# Fitting a minibinder to a Fur family regulator

The target, a Fur family transcriptional regulator from Serinicoccus, poses a mixed chemical problem. Its helices and loops place nonpolar side chains beside both acidic and basic ones, so a binder must cover greasy surface while accommodating charges of either sign.

Target sequence: MPTPEPAQVAPRGHVRAAVDLLRERGDRLTGPRRRVLEAMGALPGHPDVAEVHAAVQERGTTHLATTYRALEHLCAAGILTHVHLDHAPPRYHFSARVTGGGTEHVHAACRGCGAVLDLPATVLEPAHRHLAERGYVPHLGHTALSVTCPDCVGD

Starting minibinder, 93 residues: EPIITLPRDEYEKFTRGKHLIEAQEKLMAGTENSPRAIIRRSGSVEAAAEELWRRFFGEGEDEEVTEEDRRLFRAFLREYVRYRGRFRLRLRN

The two are predicted to dock like this:
Amino acid sequence: MPTPEPAQVAPRGHVRAAVDLLRERGDRLTGPRRRVLEAMGALPGHPDVAEVHAAVQERGTTHLATTYRALEHLCAAGILTHVHLDHAPPRYHFSARVTGGGTEHVHAACRGCGAVLDLPATVLEPAHRHLAERGYVPHLGHTALSVTCPDCVGD
Amino acid sequence: EPIITLPRDEYEKFTRGKHLIEAQEKLMAGTENSPRAIIRRSGSVEAAAEELWRRFFGEGEDEEVTEEDRRLFRAFLREYVRYRGRFRLRLRN
Repeated sequence: MPTPEPAQVAPRGHVRAAVDLLRERGDRLTGPRRRVLEAMGALPGHPDVAEVHAAVQERGTTHLATTYRALEHLCAAGILTHVHLDHAPPRYHFSARVTGGGTEHVHAACRGCGAVLDLPATVLEPAHRHLAERGYVPHLGHTALSVTCPDCVGD
Repeated sequence: EPIITLPRDEYEKFTRGKHLIEAQEKLMAGTENSPRAIIRRSGSVEAAAEELWRRFFGEGEDEEVTEEDRRLFRAFLREYVRYRGRFRLRLRN
């Protein structure tokens, strides 16, 4: 089994698509929102708010609260989504609407190092079926599996 | 560890404030300007809260920060300093 490739930066087209979607909604593309989108396009993986903010700061002085509110707005607008694990800060990525992806993903986040692995949502079909049979309505889009990655096993 | 119980609007802002301060701690770990260092050297809750406000929340960025946000973040900072960041938040109801 080949080693998984390291997390990649988002293609440049994702930032453009995100801007187009924001404008289609009638939302203003404020300076902070543009800087966050550009930072998200340049960062690999699933950055947390500190990592996004550090990238935003490379282009200009901004308070952390401004970066966080821009992230919050972009999540509310459906441009970004985030992953939580327990009490850890959220980690962000472009939504499927931006990427054009037809495949939804479930995230597995390592308790030891915070690494995020994307899994096809179909891996949770049996759980969804069990819940549905009992009348529950699962909200799996905001679910992350808590795992220990191979690098942290043995620690 | 103290539990601070809040109505939804305040709970959401305090949760945001906690995430923001913890992010600043990550960014500035080991420096004299980290939130922990500021709290340690300050002579009062009010002085520490004001310095945290000034450094991380307060100046120059009106576009994304409302006056209500500023009021709630200041309230959050006083509680954060009072308990030295060691508390849990609970949603009332």

All structures and rankings here are predictions about the interface, and none has been tested experimentally. Each variant is compared with the parent sequence, the best design up to that point. Substitutions are always in the binder, and target residues are marked as such.

## E63K and F73L

The starting design has no reliable docking pose, so loop residue E63 and helix 4 residue F73 have no assignable contacts. Changing them to lysine and leucine ranks worse. The variant also lacks a dependable pose, leaving the decline unexplained.

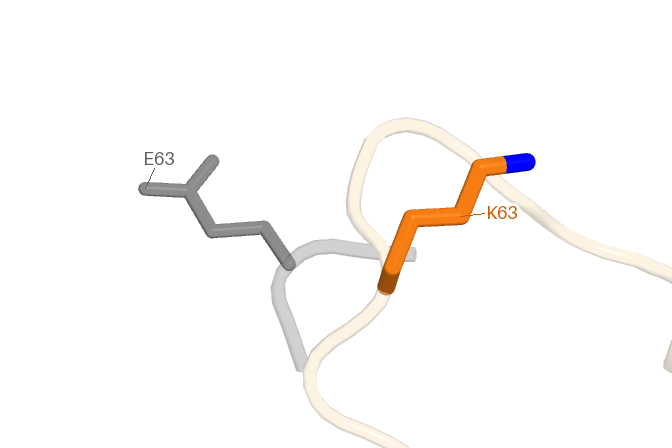
E63K, with the old binder overlaid on the new pose: old side chain gray, new orange, and no target residue (blue in other close-ups) near enough to draw. Dashes in these pictures mark polar contacts in a single prediction; only those that persist from model to model count as bonds in the text.

## E22L and E46S

Two glutamates without assignable contacts are replaced, in helices 1 and 3. The variant ranks far better and becomes the parent sequence. A pose emerges in which L22 rests on target P89, while S46 has no persistent partner. Leucine plausibly suits the nonpolar proline ring better than a carboxylate, although neither substitution is tested alone.

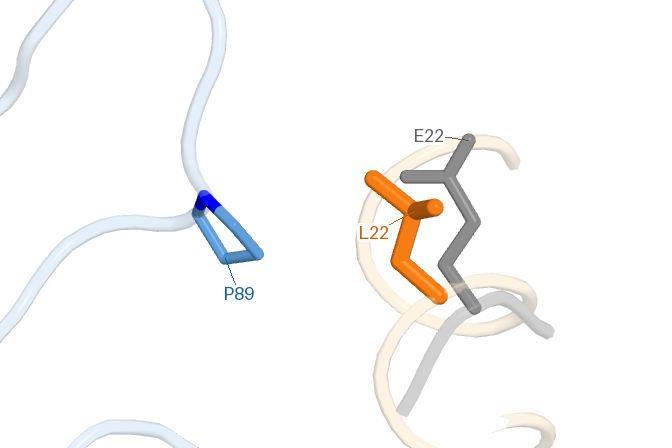
E22L beside target P89.

## H19A and L27I

In helix 1, H19 hydrogen-bonds to target Y68 and touches target P90, while L27 lies against target A50, H53 and L64. This pair of substitutions is predicted to be very harmful. No reliable pose remains. Alanine cannot supply histidine's hydrogen bond, and isoleucine's branch near the backbone may fit the helix poorly.

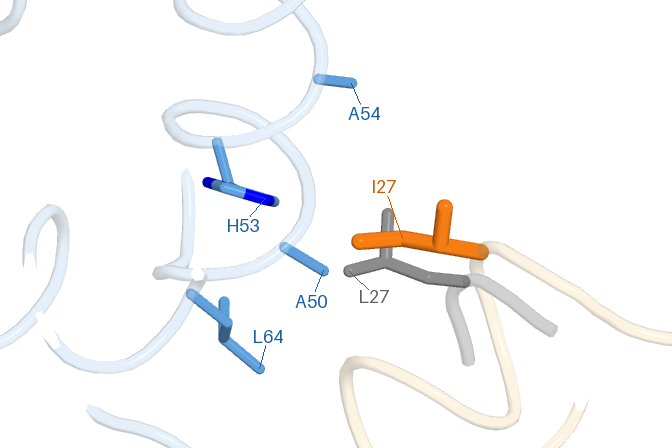
L27I with target A50, H53, A54 and L64.

## H19F and A23V

H19, the partner of target Y68, becomes phenylalanine, and A23, facing target A50 and L64 a turn away, becomes valine. The result ranks far worse. Both new side chains reach target V49, but the hydrogen bond disappears, as do L22's contact with target P89 and K26's salt bridge to target E51. Added bulk may unseat the helix.

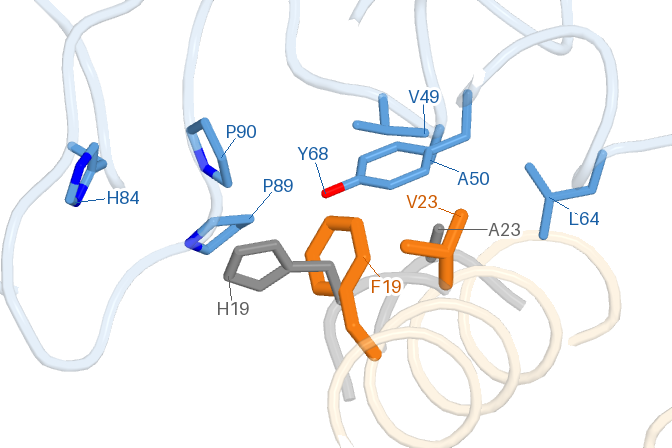
H19F and A23V among target V49, A50, L64, Y68 and P89.

## L20R and G58I

L20 in helix 1 sits against target L64 and Y68, and the backbone of loop residue G58 hydrogen-bonds to target H63. With arginine and isoleucine, the design ranks much worse. Docking becomes uncertain, perhaps because a charge enters a nonpolar patch or the loop loses glycine's flexibility.

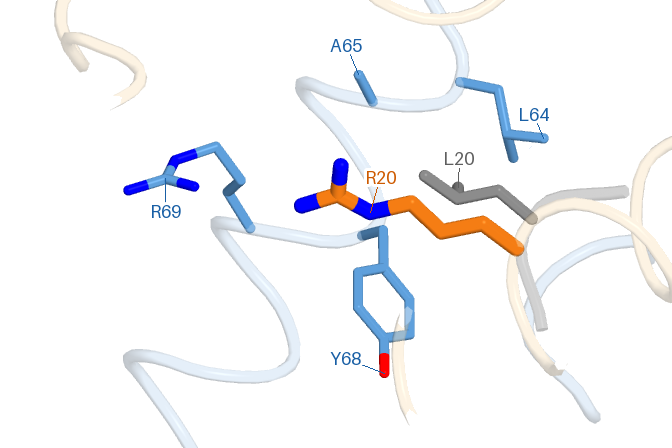
L20R near target L64, A65, Y68 and R69.

## K26G and E63G

K26 in helix 1 forms salt bridges with target D48 and E51, despite nearby target R91. E63 touches target T30 and P32. Two glycines here are predicted to do great harm. The binder has no trustworthy placement, which could reflect lost charge pairing and a less stable helix.

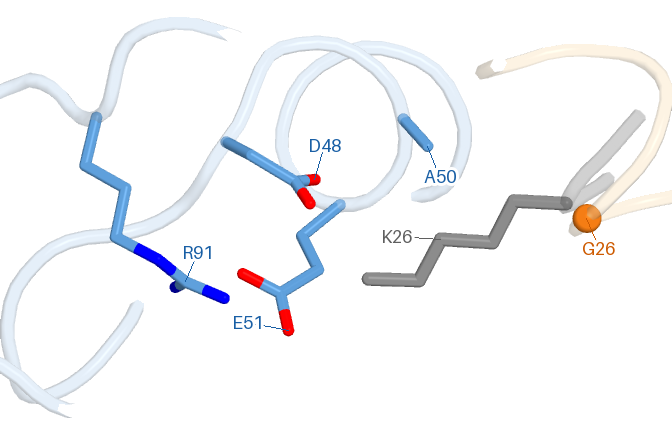
K26G with target D48, A50, E51 and R91.

## L20F and A23E

L20 and A23 share target L64 and also touch target Y68 and A50, respectively. Enlarging both ranks far worse. No convincing pose is found. This face may have little spare room, and burying glutamate is generally costly.

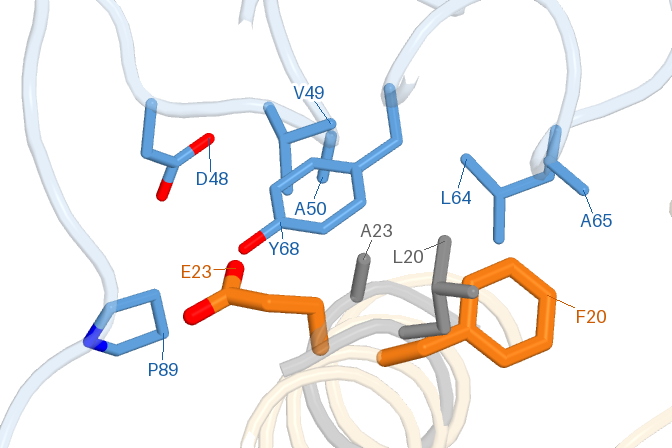
A23E and L20F overlaid on the earlier pose, near target D48, A50, L64 and Y68.

## F14Y and R16E

In helix 1, F14 has no lasting target contact. R16 leans on target Y68 and pairs with target E72, but lies near the positive target R69. The variant ranks better, and both substitutions are carried forward. E16 stays against target Y68 and forms a salt bridge with target R69; Y14 remains unengaged. Turning repulsion into attraction is the likeliest explanation.

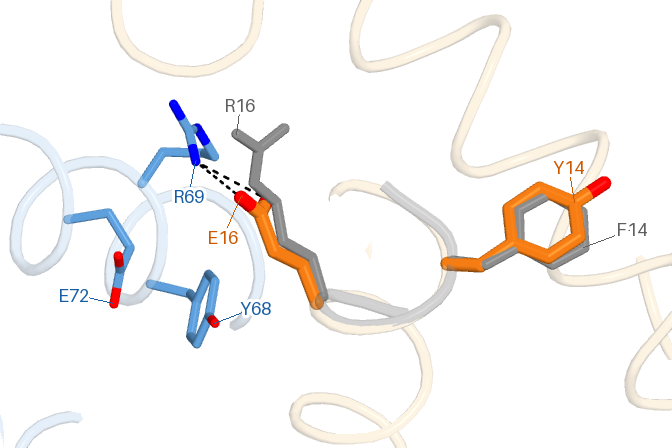
R16E and F14Y with target Y68, R69 and E72.

## A23M and E64L

A23 faces target A50 and L64, while loop residue E64 hydrogen-bonds to target T30 and pairs with target R33. Methionine and leucine are predicted to be strongly harmful. The pose is no longer reliable. Crowding at position 23 would fit the earlier valine and glutamate results, though leucine also removes a polar group.

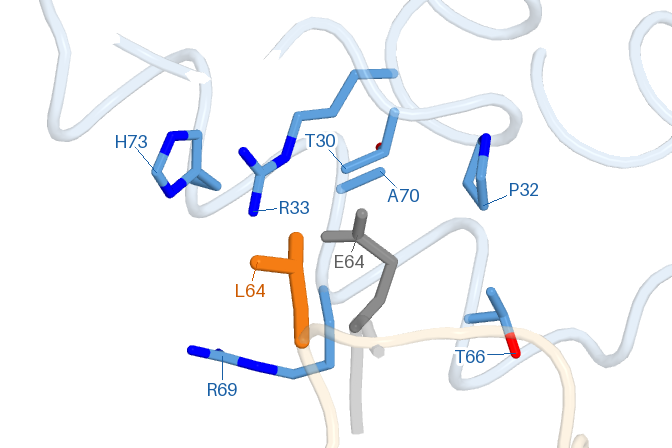
E64L overlaid on the earlier pose, near target T30, P32, R33, T66 and A70.

## L22I and F57M

L22 covers target P89, and F57 in helix 3 covers target A65. The substitutions are predicted to be harmless but bring no gain, so neither is kept. I22 and M57 retain those partners, suggesting some freedom in nonpolar shape, even though the loop loses contacts with target T66 and R28.

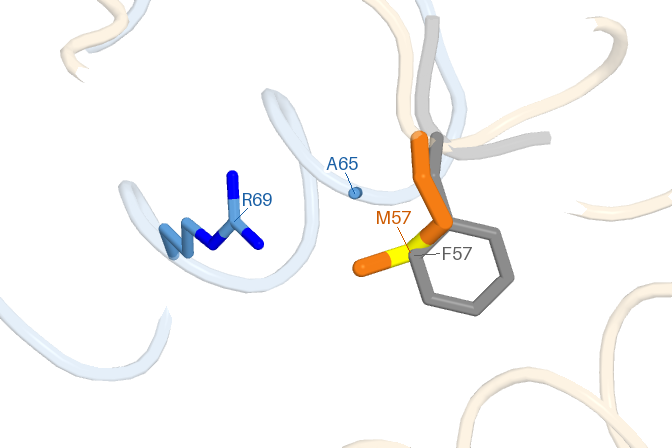
F57M beside target A65 and R69.

## K26T and E63F

K26 pairs with target D48 and E51, and E63 now pairs with target R28. Removing both charges ranks far worse. T26 keeps only target A50, while F63 meets target H63, A65 and R69. The new packing apparently cannot repay the lost salt bridges.

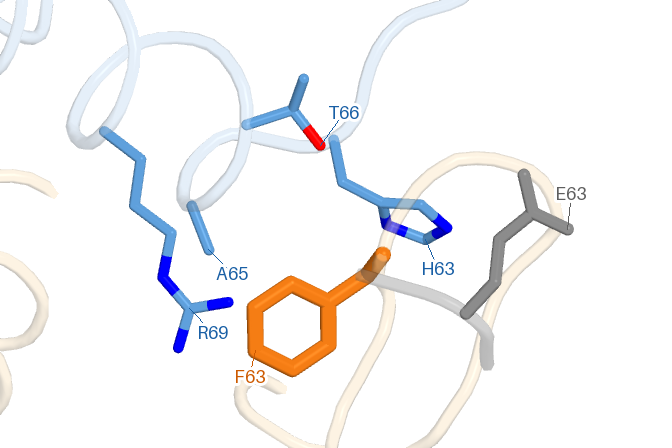
E63F, with the old binder overlaid on the new pose, near target H63, A65, T66 and R69.

## G17A and E64Q

G17 in helix 1 has no regular partner, whereas E64 engages target T30, R33 and their surroundings. This combination is predicted to be helpful and becomes the parent sequence. Q64 trades those contacts for a backbone hydrogen bond to target R69. L22 extends onto target H87 and A88, and binder E1 hydrogen-bonds to target H87. Alanine may steady the helix while the loop resettles, but their contributions cannot be separated.

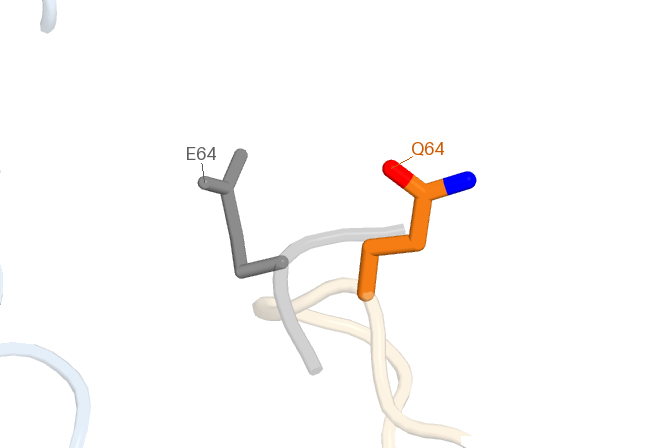
E64Q, with the old binder overlaid on the new pose and no target residue near enough to draw.

## L20W and F57H

L20 nestles among target L64, A65 and Y68, and F57 touches target A65 and R69. Tryptophan and histidine rank worse. W20 keeps the same partners and H57 hydrogen-bonds to target R69, but E16 loses its salt bridge and L27 leaves target L64. The large indole may disturb neighboring contacts.

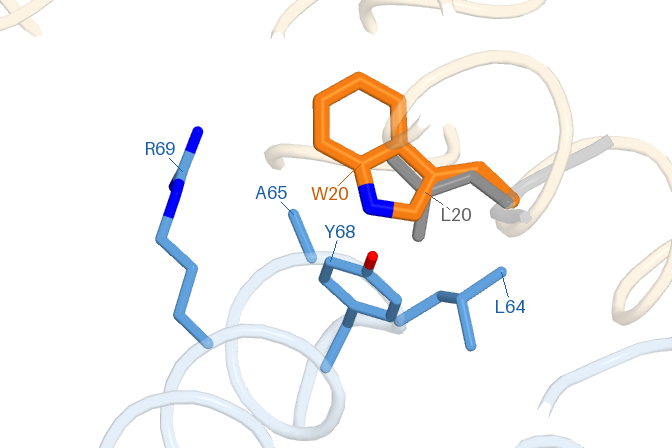
L20W among target L64, A65, Y68 and R69.

## L20K and L22A

These leucines cover separate patches: target L64, A65 and Y68 for L20, and target H87 to P89 for L22. Replacing both ranks much worse. The binder no longer docks convincingly, probably because one patch receives a charge while the other loses cover.

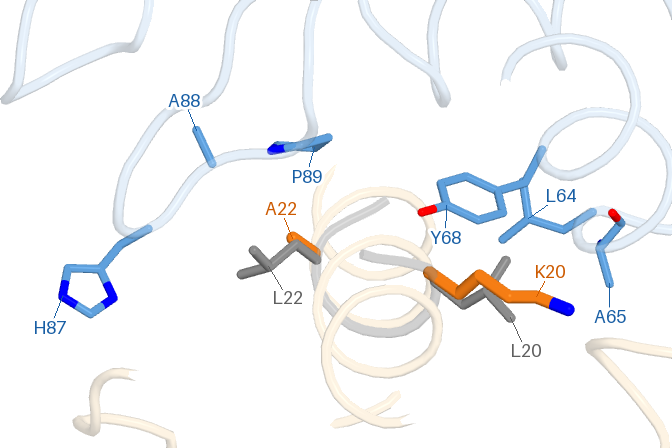
L20K and L22A overlaid on the earlier pose, with target L64, A65, Y68, H87, A88 and P89.

## S42A and V65D

Both positions lie in loops, where S42 has no stable target contact and V65 only grazes target R69. The variant ranks about the same and is not retained. D65 gains a salt bridge to target R69, but E63 and Q64 lose contacts with that arginine, so the effects may cancel.

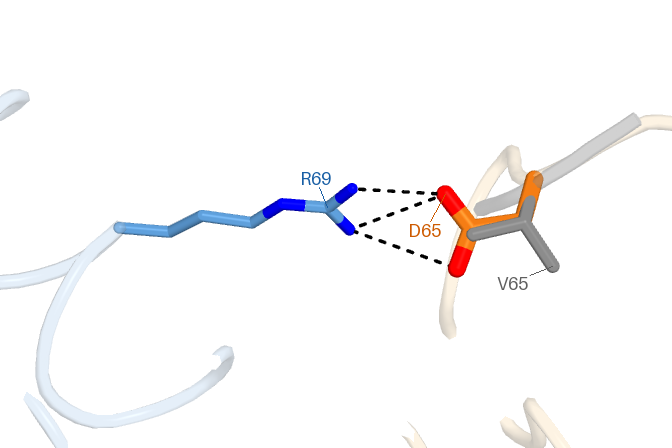
V65D beside target R69.

## E16M and L22E

E16 touches target Y68 and pairs with target R69, while L22 covers target H87 to P89. The predicted effect is very harmful. The pose shifts, M16 keeps only target Y68, E22 finds no lasting partner, and H19 loses its hydrogen bond. Each position seems to have received the chemistry that suits the other.

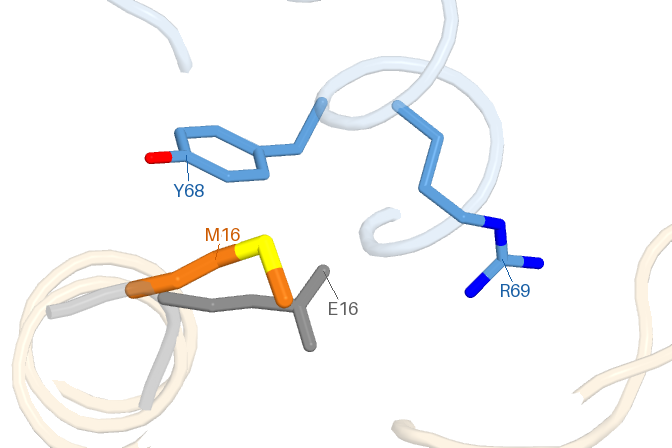
E16M with target Y68 and R69.

## L20Q and F56M

L20 and helix 3 residue F56 both press on target L64, and F56 shares a backbone hydrogen bond with target A65. This variant ranks far worse. Its placement is uncertain. Methionine could still make the backbone bond, so weakened nonpolar packing is the more likely cause.

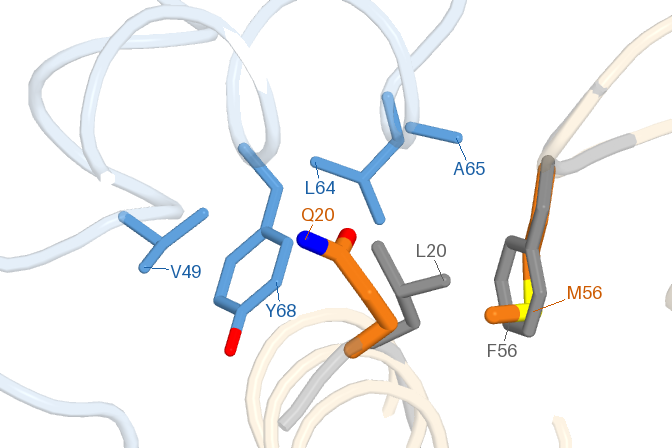
L20Q and F56M overlaid on the earlier pose, with target V49, L64, A65 and Y68.

## E16W and Q24W

E16 contacts target Y68 and R69, while Q24 in helix 1 just brushes target L64. Two tryptophans rank worse. W16 rests on target Y68 and W24 on target L64, but position 16 loses its salt bridge, and L22 and L27 each lose packing. The rings may displace useful contacts.

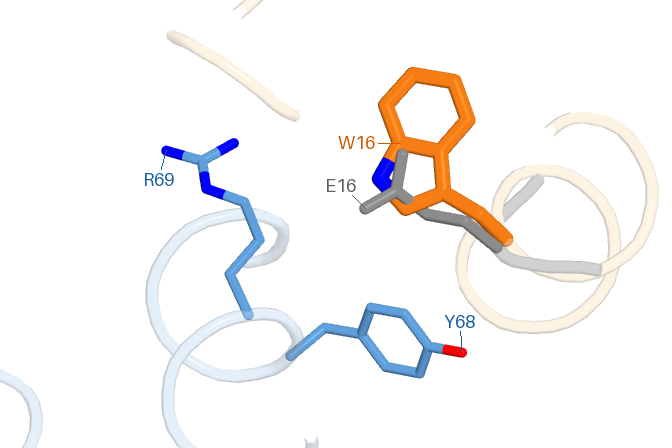
E16W with target Y68 and R69.

## What the predictions favor

The best design carries F14Y, R16E, G17A, E22L, E46S and E64Q. It ranks far better than the start and has a confidently predicted interface.

Final sequence: EPIITLPRDEYEKYTEAKHLILAQEKLMAGTENSPRAIIRRSGSVSAAAEELWRRFFGEGEDEQVTEEDRRLFRAFLREYVRYRGRFRLRLRN

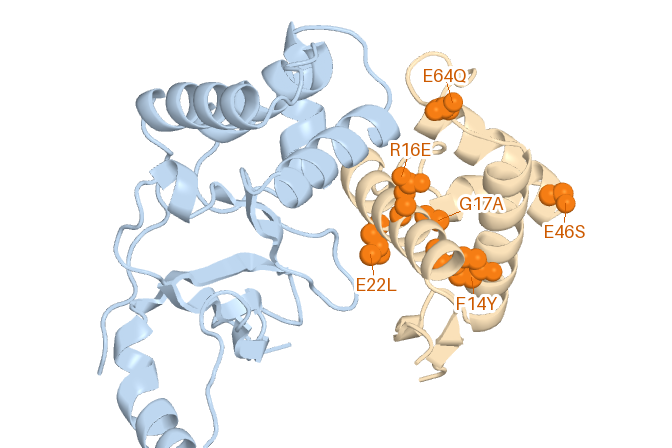
The final complex, with the target pale blue, the binder pale orange and side chains that differ from the start as orange spheres.

The predictions favor a closely fitted nonpolar face on helix 1. L20, a small A23 and L27 surround target L64, and leucine or isoleucine at position 22 covers target P89. From helix 3, F56 and a nonpolar residue at 57 extend the packing over target L64 and A65.

Around this core, they favor matched polar partners: E16 for target R69, H19 for target Y68, and K26 for target D48 and E51. The polar loop at binder positions 61 to 64 adds contacts with target H63, T66 and R69.

Because substitutions come in pairs, rules for single positions remain inferences. The predictions argue against enlarging A23, putting aromatic or polar residues at 20, placing glutamate at 22, or giving up the polar side chains at 16, 19, 26 and 63.